# Side-chain substitutions in a minibinder against a Pseudomonadota cytoplasmic protein

The target was a cytoplasmic protein from Pseudomonadota, or possibly one domain of it.

Target sequence: MFEKEDLVQVARQTMPFGKYQGQLLIDLPEPYLLWFSHEGWPEGNLGRWLQLTLEIKVNGLENLVEPLKAPKEPTRSKAQISIKF

Starting binder sequence: SRALVREVKRAYRAARRVLVGKLEREAAAVIKYRREGDGRRLAEYEDRSISTLALFLNLAVMLEAVVRDYEEHGNTAGLRALLAINLQVLREN

Here is the predicted structure of the unmutated complex.
Amino acid sequence: MFEKEDLVQVARQTMPFGKYQGQLLIDLPEPYLLWFSHEGWPEGNLGRWLQLTLEIKVNGLENLVEPLKAPKEPTRSKAQISIKF
Amino acid sequence: SRALVREVKRAYRAARRVLVGKLEREAAAVIKYRREGDGRRLAEYEDRSISTLALFLNLAVMLEAVVRDYEEHGNTAGLRALLAINLQVLREN
Repeated sequence: MFEKEDLVQVARQTMPFGKYQGQLLIDLPEPYLLWFSHEGWPEGNLGRWLQLTLEIKVNGLENLVEPLKAPKEPTRSKAQISIKF
Repeated sequence: SRALVREVKRAYRAARRVLVGKLEREAAAVIKYRREGDGRRLAEYEDRSISTLALFLNLAVMLEAVVRDYEEHGNTAGLRALLAINLQVLREN
């Protein structure tokens, strides 16, 4: 059984390696997740979260996870930092 | 027991329908309170929607697992446990 926190993590954690490194787990393409289902899930929380992500997608429930994503920081004034660093 | 499998699936389908309705109402509330800037109500309905979604997905995953365990090993304990959970969902909603 998975916990409520696992759902939050699916919406907030990013893929730590591979072709889609840096993308949110919930945004990973279903064919990529299916590949893991055939080849074997990573160990630990990542594997559990990838399995949960596939289950969410096959049930058509991605839109229900959307409210759980972290708000993005506004990027005000990024153009104004070109004078540093 | 195949009759038990059918009963579990029937209860699951009913519970699923109820939970989808609840998810839809809770999602609408989250959108509403976020737009209104009501942080207290927003946090409340975010928590409710997470809980309801977790229950929904656990029931779906459990159904697949307990049916497989019955078919492969003859174990009915999971079927009986899942039936009780689905009936409780129906009783509370």

All structures and changes in binding described here were predicted by computer, not measured at the bench.

## Step 1: E46R

With E46R, the binder's predicted affinity was neither raised nor lowered relative to the starting design. Glu46, on the binder's second helix, only grazed target Pro67, and arginine did the same. Reversing a charge can matter greatly at a tight contact, but this one appeared too loose to register it. The starting design remained the current lead.

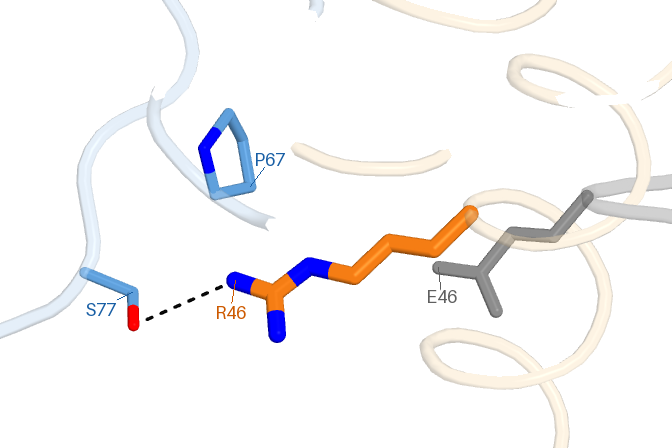
E46R is shown with target Pro67 and Ser77, with the old side chain in gray, the new one in orange and target residues in blue. The close-ups each come from a single predicted structure, whose polar contacts are dashed; the text counts only contacts that most of the models share.

## Step 2: A54I

Once A54I was made, predicted recognition of the target improved. Ala54, on the binder's second helix, had scarcely reached target Lys4 and Leu7, whereas isoleucine packed against target Phe2, Glu3 and Leu7. The larger hydrophobic side chain probably filled space that a methyl group had left open. Binder Ser51 stopped packing against target Lys4, apparently an affordable loss. A54I was carried forward.

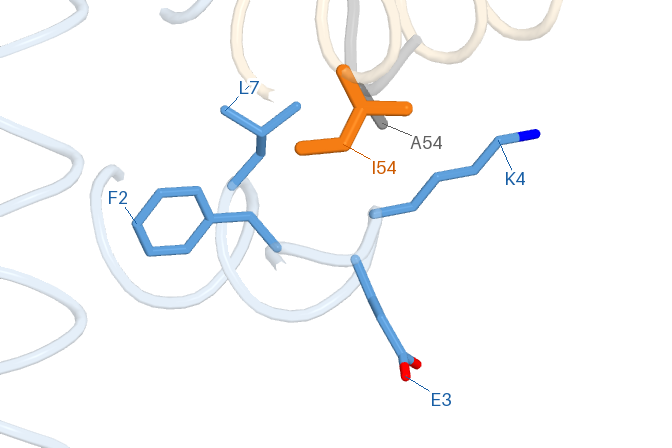
A54I is shown with target Phe2, Glu3, Lys4 and Leu7.

## Step 3: N58G

The modelled interface after N58G was less stable than that of the current lead. Asn58, on the binder's second helix, had rested against target Met1 and Phe2 and formed a hydrogen bond to the Phe2 backbone. The glycine variant could not be placed reliably on the target, so its contacts were unknown. Losing the side chain presumably removed an anchor, and glycine may also have loosened the helix. Asn58 was kept.

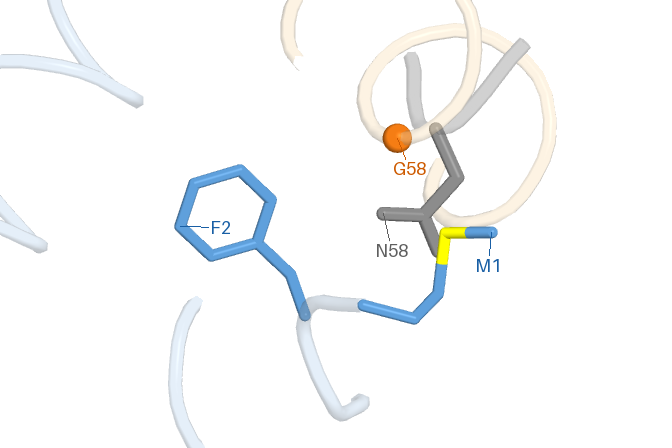
N58G is shown with target Met1 and Phe2.

## Step 4: S51D

For S51D, computed binding held steady. On the binder's second helix, the hydrogen bond from Ser51 to target Lys4 became a salt bridge, while binder Ile54 lost its packing against target Phe2. These changes may have cancelled, or a second acid may have offered little to a lysine already paired with binder Asp47. The substitution was set aside.

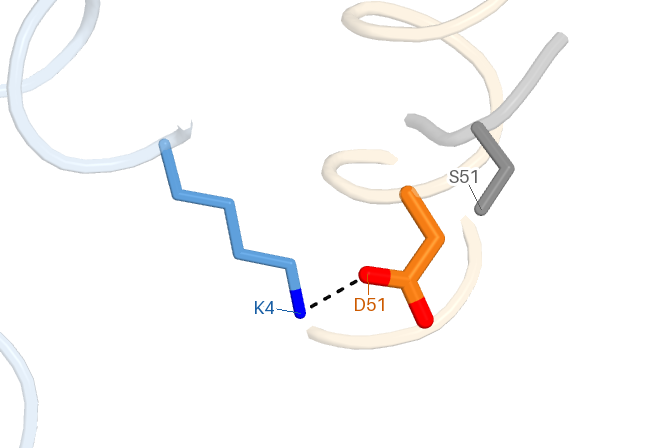
S51D is shown with target Lys4.

## Step 5: N58M

When N58M was introduced into the binder, binding was predicted to weaken. As with glycine, no dependable bound arrangement emerged. Methionine has bulk and suits a helix, but its side chain cannot reproduce asparagine's hydrogen bond to the backbone of target Phe2. Two such different replacements faring worse suggested that the polar amide was what mattered. Asn58 again stayed.

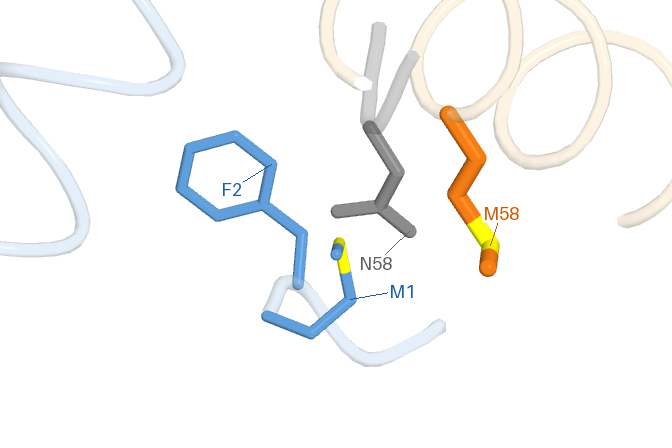
N58M is shown with target Met1 and Phe2.

## Step 6: E64R

Relative to the current lead, E64R raised the predicted affinity. Glu64, on the binder's second helix, had made no consistent contact with the target, while arginine formed a salt bridge with target Glu55. This charge reversal did two things at once: it added an attraction, and it removed an acid from the neighborhood of another acid. Relief of that repulsion could have explained the gain even without the new bridge. E64R joined A54I in the current lead.

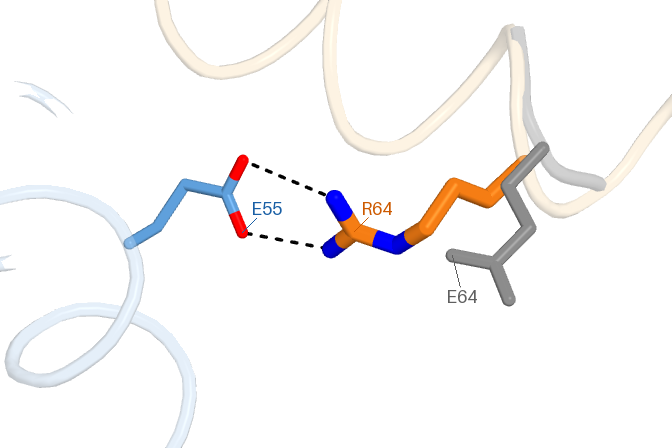
E64R is shown with target Glu55.

## Step 7: A11Y

With A11Y in place, recognition of the target was expected to continue unaltered. Neither alanine nor tyrosine at this site on the binder's first helix made lasting contact with the target, so the aromatic ring presumably had nothing to engage. The current lead kept Ala11.

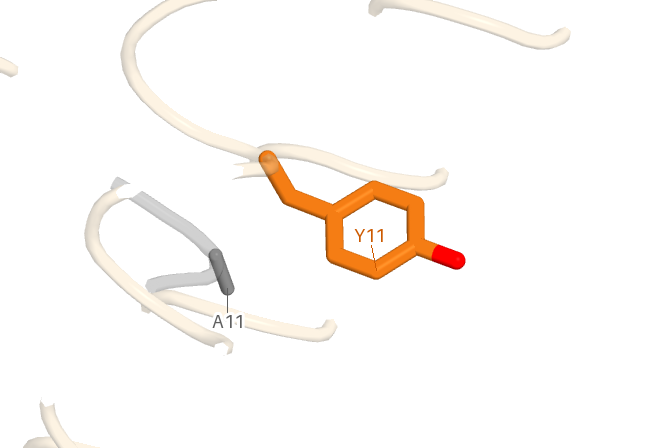
A11Y is shown, with no target residue close enough to be drawn.

## Step 8: I54N

After I54N, the interface was predicted to be less stable. In the current lead, binder Ile54 lay against target Phe2, Glu3, Lys4 and Leu7. Asparagine retained only the packing on Lys4, although it made hydrogen bonds to the backbone of Phe2 and Glu3. Polar groups must give up water to form such bonds, which probably left too little benefit to replace the hydrophobic contact. Ile54 was retained.

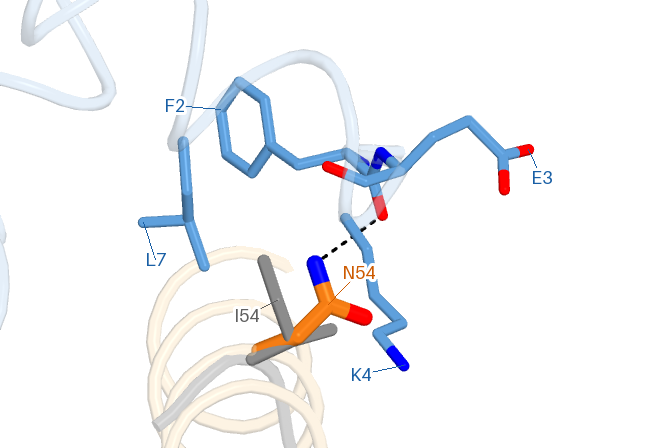
I54N is shown with target Phe2, Glu3, Lys4 and Leu7.

## Step 9: M62Y

For M62Y, predicted binding was essentially level. Met62, on the binder's second helix, had no persistent target contact in the current lead, whereas tyrosine leaned against target Met1. Residues at the end of a chain are often mobile, so this added contact may have been worth little. The substitution was not adopted.

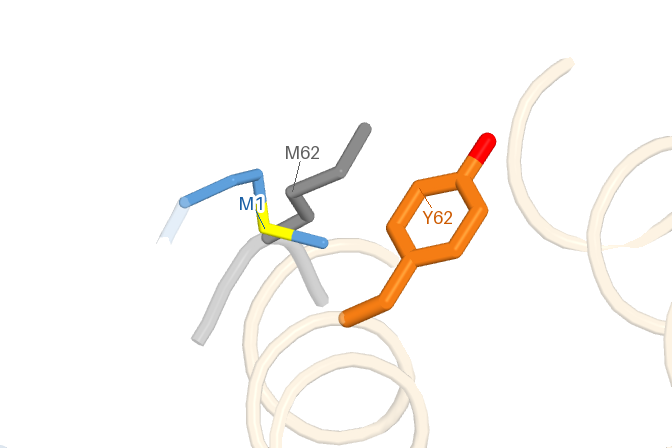
M62Y is shown with target Met1.

## Step 10: F56I

When F56I was introduced, predicted binding improved greatly. Phe56, on the binder's second helix, had packed against target Asn59 and Leu61, and isoleucine kept only the Leu61 contact.

Other changes spread across the interface. Binder Arg16 exchanged its earlier hydrogen bond with target Asn59 for one to that residue's backbone, and binder Val30 and Ile31 came to rest on target Pro67. Meanwhile, packing was lost between binder Leu53 and target Leu64, and between binder Leu57 and target Leu52. Replacing the bulky ring may have let the first helix settle more favorably on the target. F56I was carried forward, making the current lead A54I+F56I+E64R.

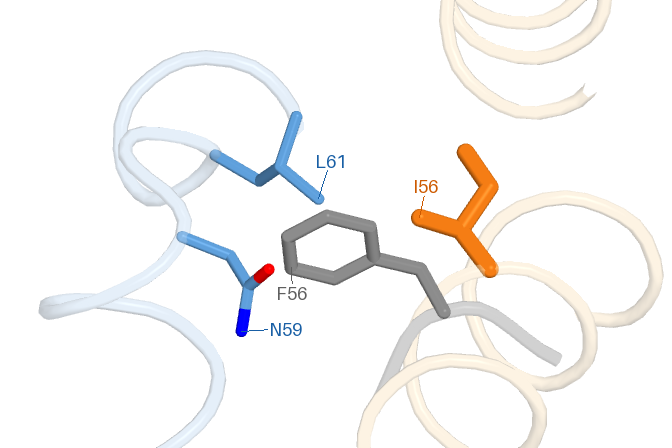
F56I is shown with target Asn59 and Leu61.

## Step 11: G39E

G39E left the computed affinity about where the current lead had it. Position 39, early in the binder's second helix, held no regular contact with the target as either glycine or glutamate. The added charge probably faced solvent, and Gly39 was kept.

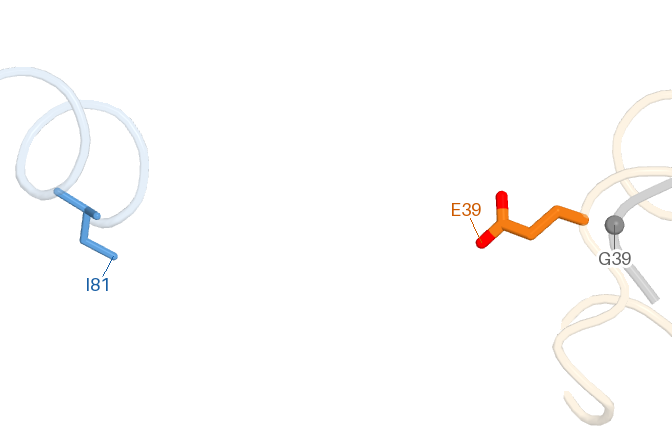
G39E is shown with target Ile81.

## Step 12: R16I

Once R16I was made, modelled recognition of the target deteriorated sharply. Arg16, on the binder's first helix, had donated a hydrogen bond to the backbone of target Asn59, which an isoleucine side chain cannot do. The new residue packed against target Ile83 instead, and the binder shifted on the target. Binder Ile31 lost its packing with target Pro67, as did binder Glu46 with target Leu68. The arginine therefore seemed to help hold the whole binder in position, and it was retained.

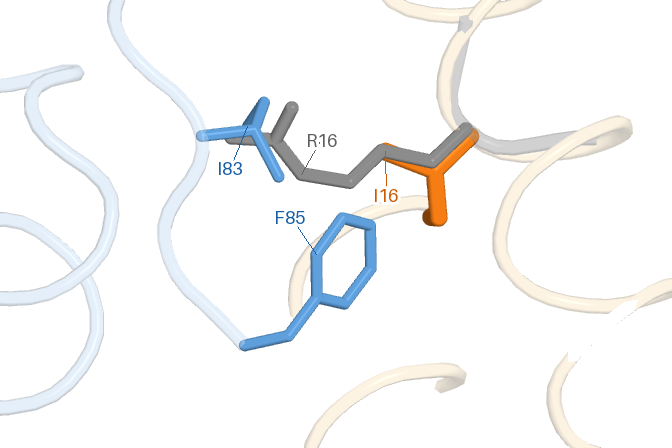
R16I is shown with target Ile83 and Phe85, with the previous binder superimposed on the new pose.

## Step 13: D47E

The modelled interface after D47E was about as stable as before. Aspartate and glutamate at this site on the binder's second helix each formed a salt bridge with target Lys4. The flexible lysine could presumably accommodate the extra methylene group. Asp47 remained in the current lead.

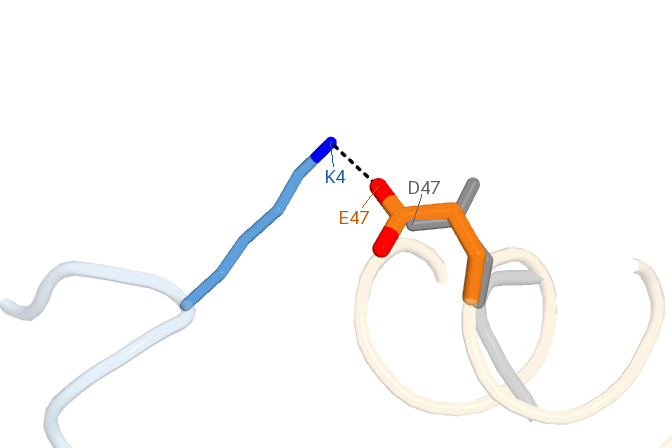
D47E is shown with target Lys4.

## Step 14: I31H

For I31H, predicted binding was much lower. Ile31, on the binder's first helix, had sat against target Pro67, but histidine only brushed it. Proline presents a nonpolar ring, which probably suited a branched aliphatic partner better than a flat, polar imidazole. The substitution was dropped.

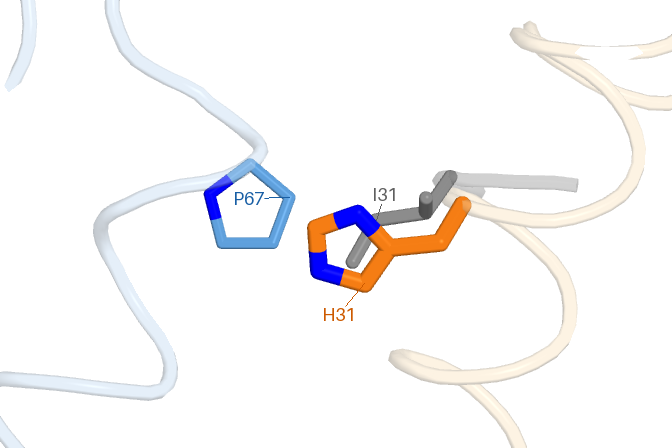
I31H is shown with target Pro67.

## Step 15: L23A

When L23A was introduced, binding was predicted to improve. Leu23, on the binder's first helix, had packed against target Leu64. Alanine hardly reached that residue, but binder Leu53 regained its own contact with it. Trimming one side chain may thus have made room for another to fit the same hydrophobic surface. L23A was added to the current lead.

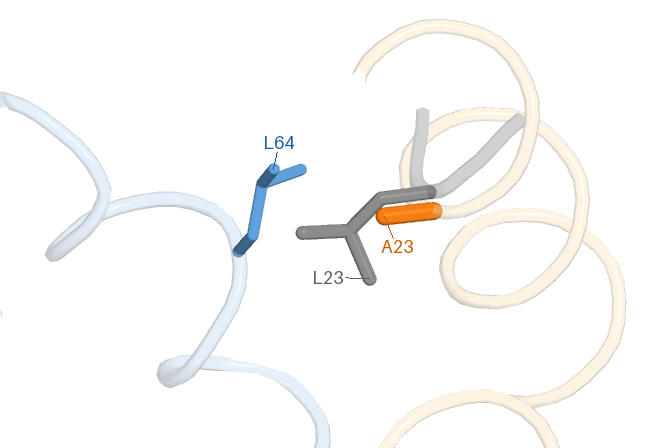
L23A is shown with target Leu64.

## Step 16: R64T

Relative to the current lead, R64T neither raised nor lowered the expected affinity. The salt bridge from binder Arg64 to target Glu55 disappeared, and threonine made no stable contact in its place. The bridge therefore seemed dispensable, which suggested that E64R had helped mainly by removing the glutamate, although the binder had changed elsewhere in between. Arg64 stayed.

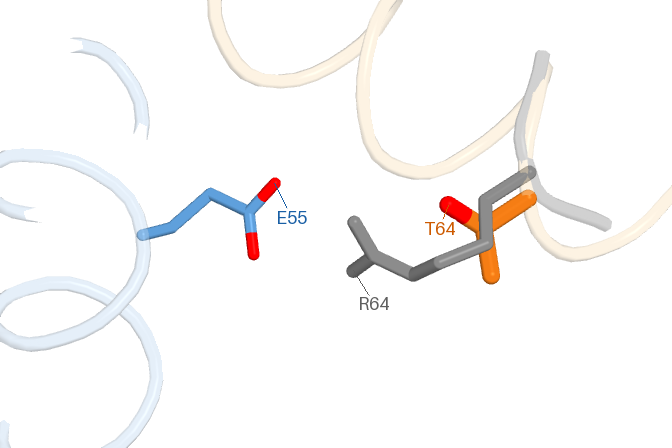
R64T is shown with target Glu55.

## The final design: L23A+A54I+F56I+E64R

The best design overall was L23A+A54I+F56I+E64R. It was predicted to bind far better than the starting design, and its interface was modelled with confidence.

Final binder sequence: SRALVREVKRAYRAARRVLVGKAEREAAAVIKYRREGDGRRLAEYEDRSISTLILILNLAVMLRAVVRDYEEHGNTAGLRALLAINLQVLREN

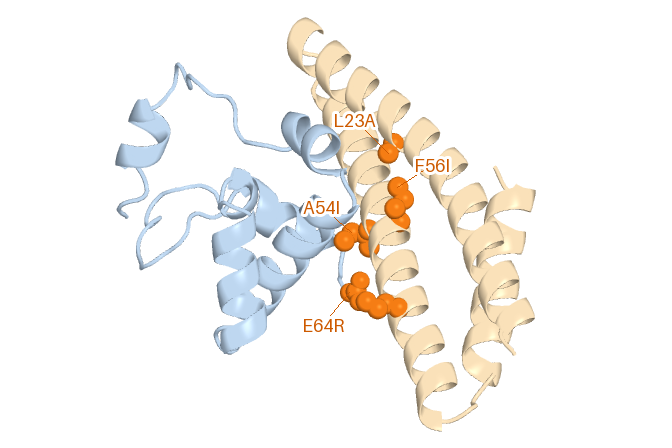
The whole final complex is shown with the target in pale blue, the binder in pale orange and the side chains of L23A+A54I+F56I+E64R as orange spheres.

## What the predictions favored for this target

The predictions favored an aliphatic face on the binder's second helix. Binder Ile50, Leu53 and Ile54 gathered around target Leu7, while binder Ile56 and Leu57 met target Leu61. Isoleucine was preferred to alanine or asparagine at position 54 and, on the first helix, to histidine at position 31, opposite target Pro67. Fit appeared to matter more than size, since isoleucine outperformed phenylalanine at position 56 and alanine outperformed leucine at position 23.

The favored polar side chains were those that reached the target's backbone: binder Arg16 at target Asn59, and binder Asn58 at target Phe2. Salt bridges seemed more forgiving. Either acid served at binder position 47, an extra one at 51 added nothing, and position 64 accepted arginine or threonine. Binder Glu46 paired with target Arg12 in the final model, and binder Arg34 bonded to the backbone of target Pro67, but neither interaction was tested in that setting.

The predictions argued against glutamate at binder position 64, the bulkier residues at 23 and 56, polar replacements at 31 and 54, and giving up the hydrogen-bonding side chains at 16 and 58.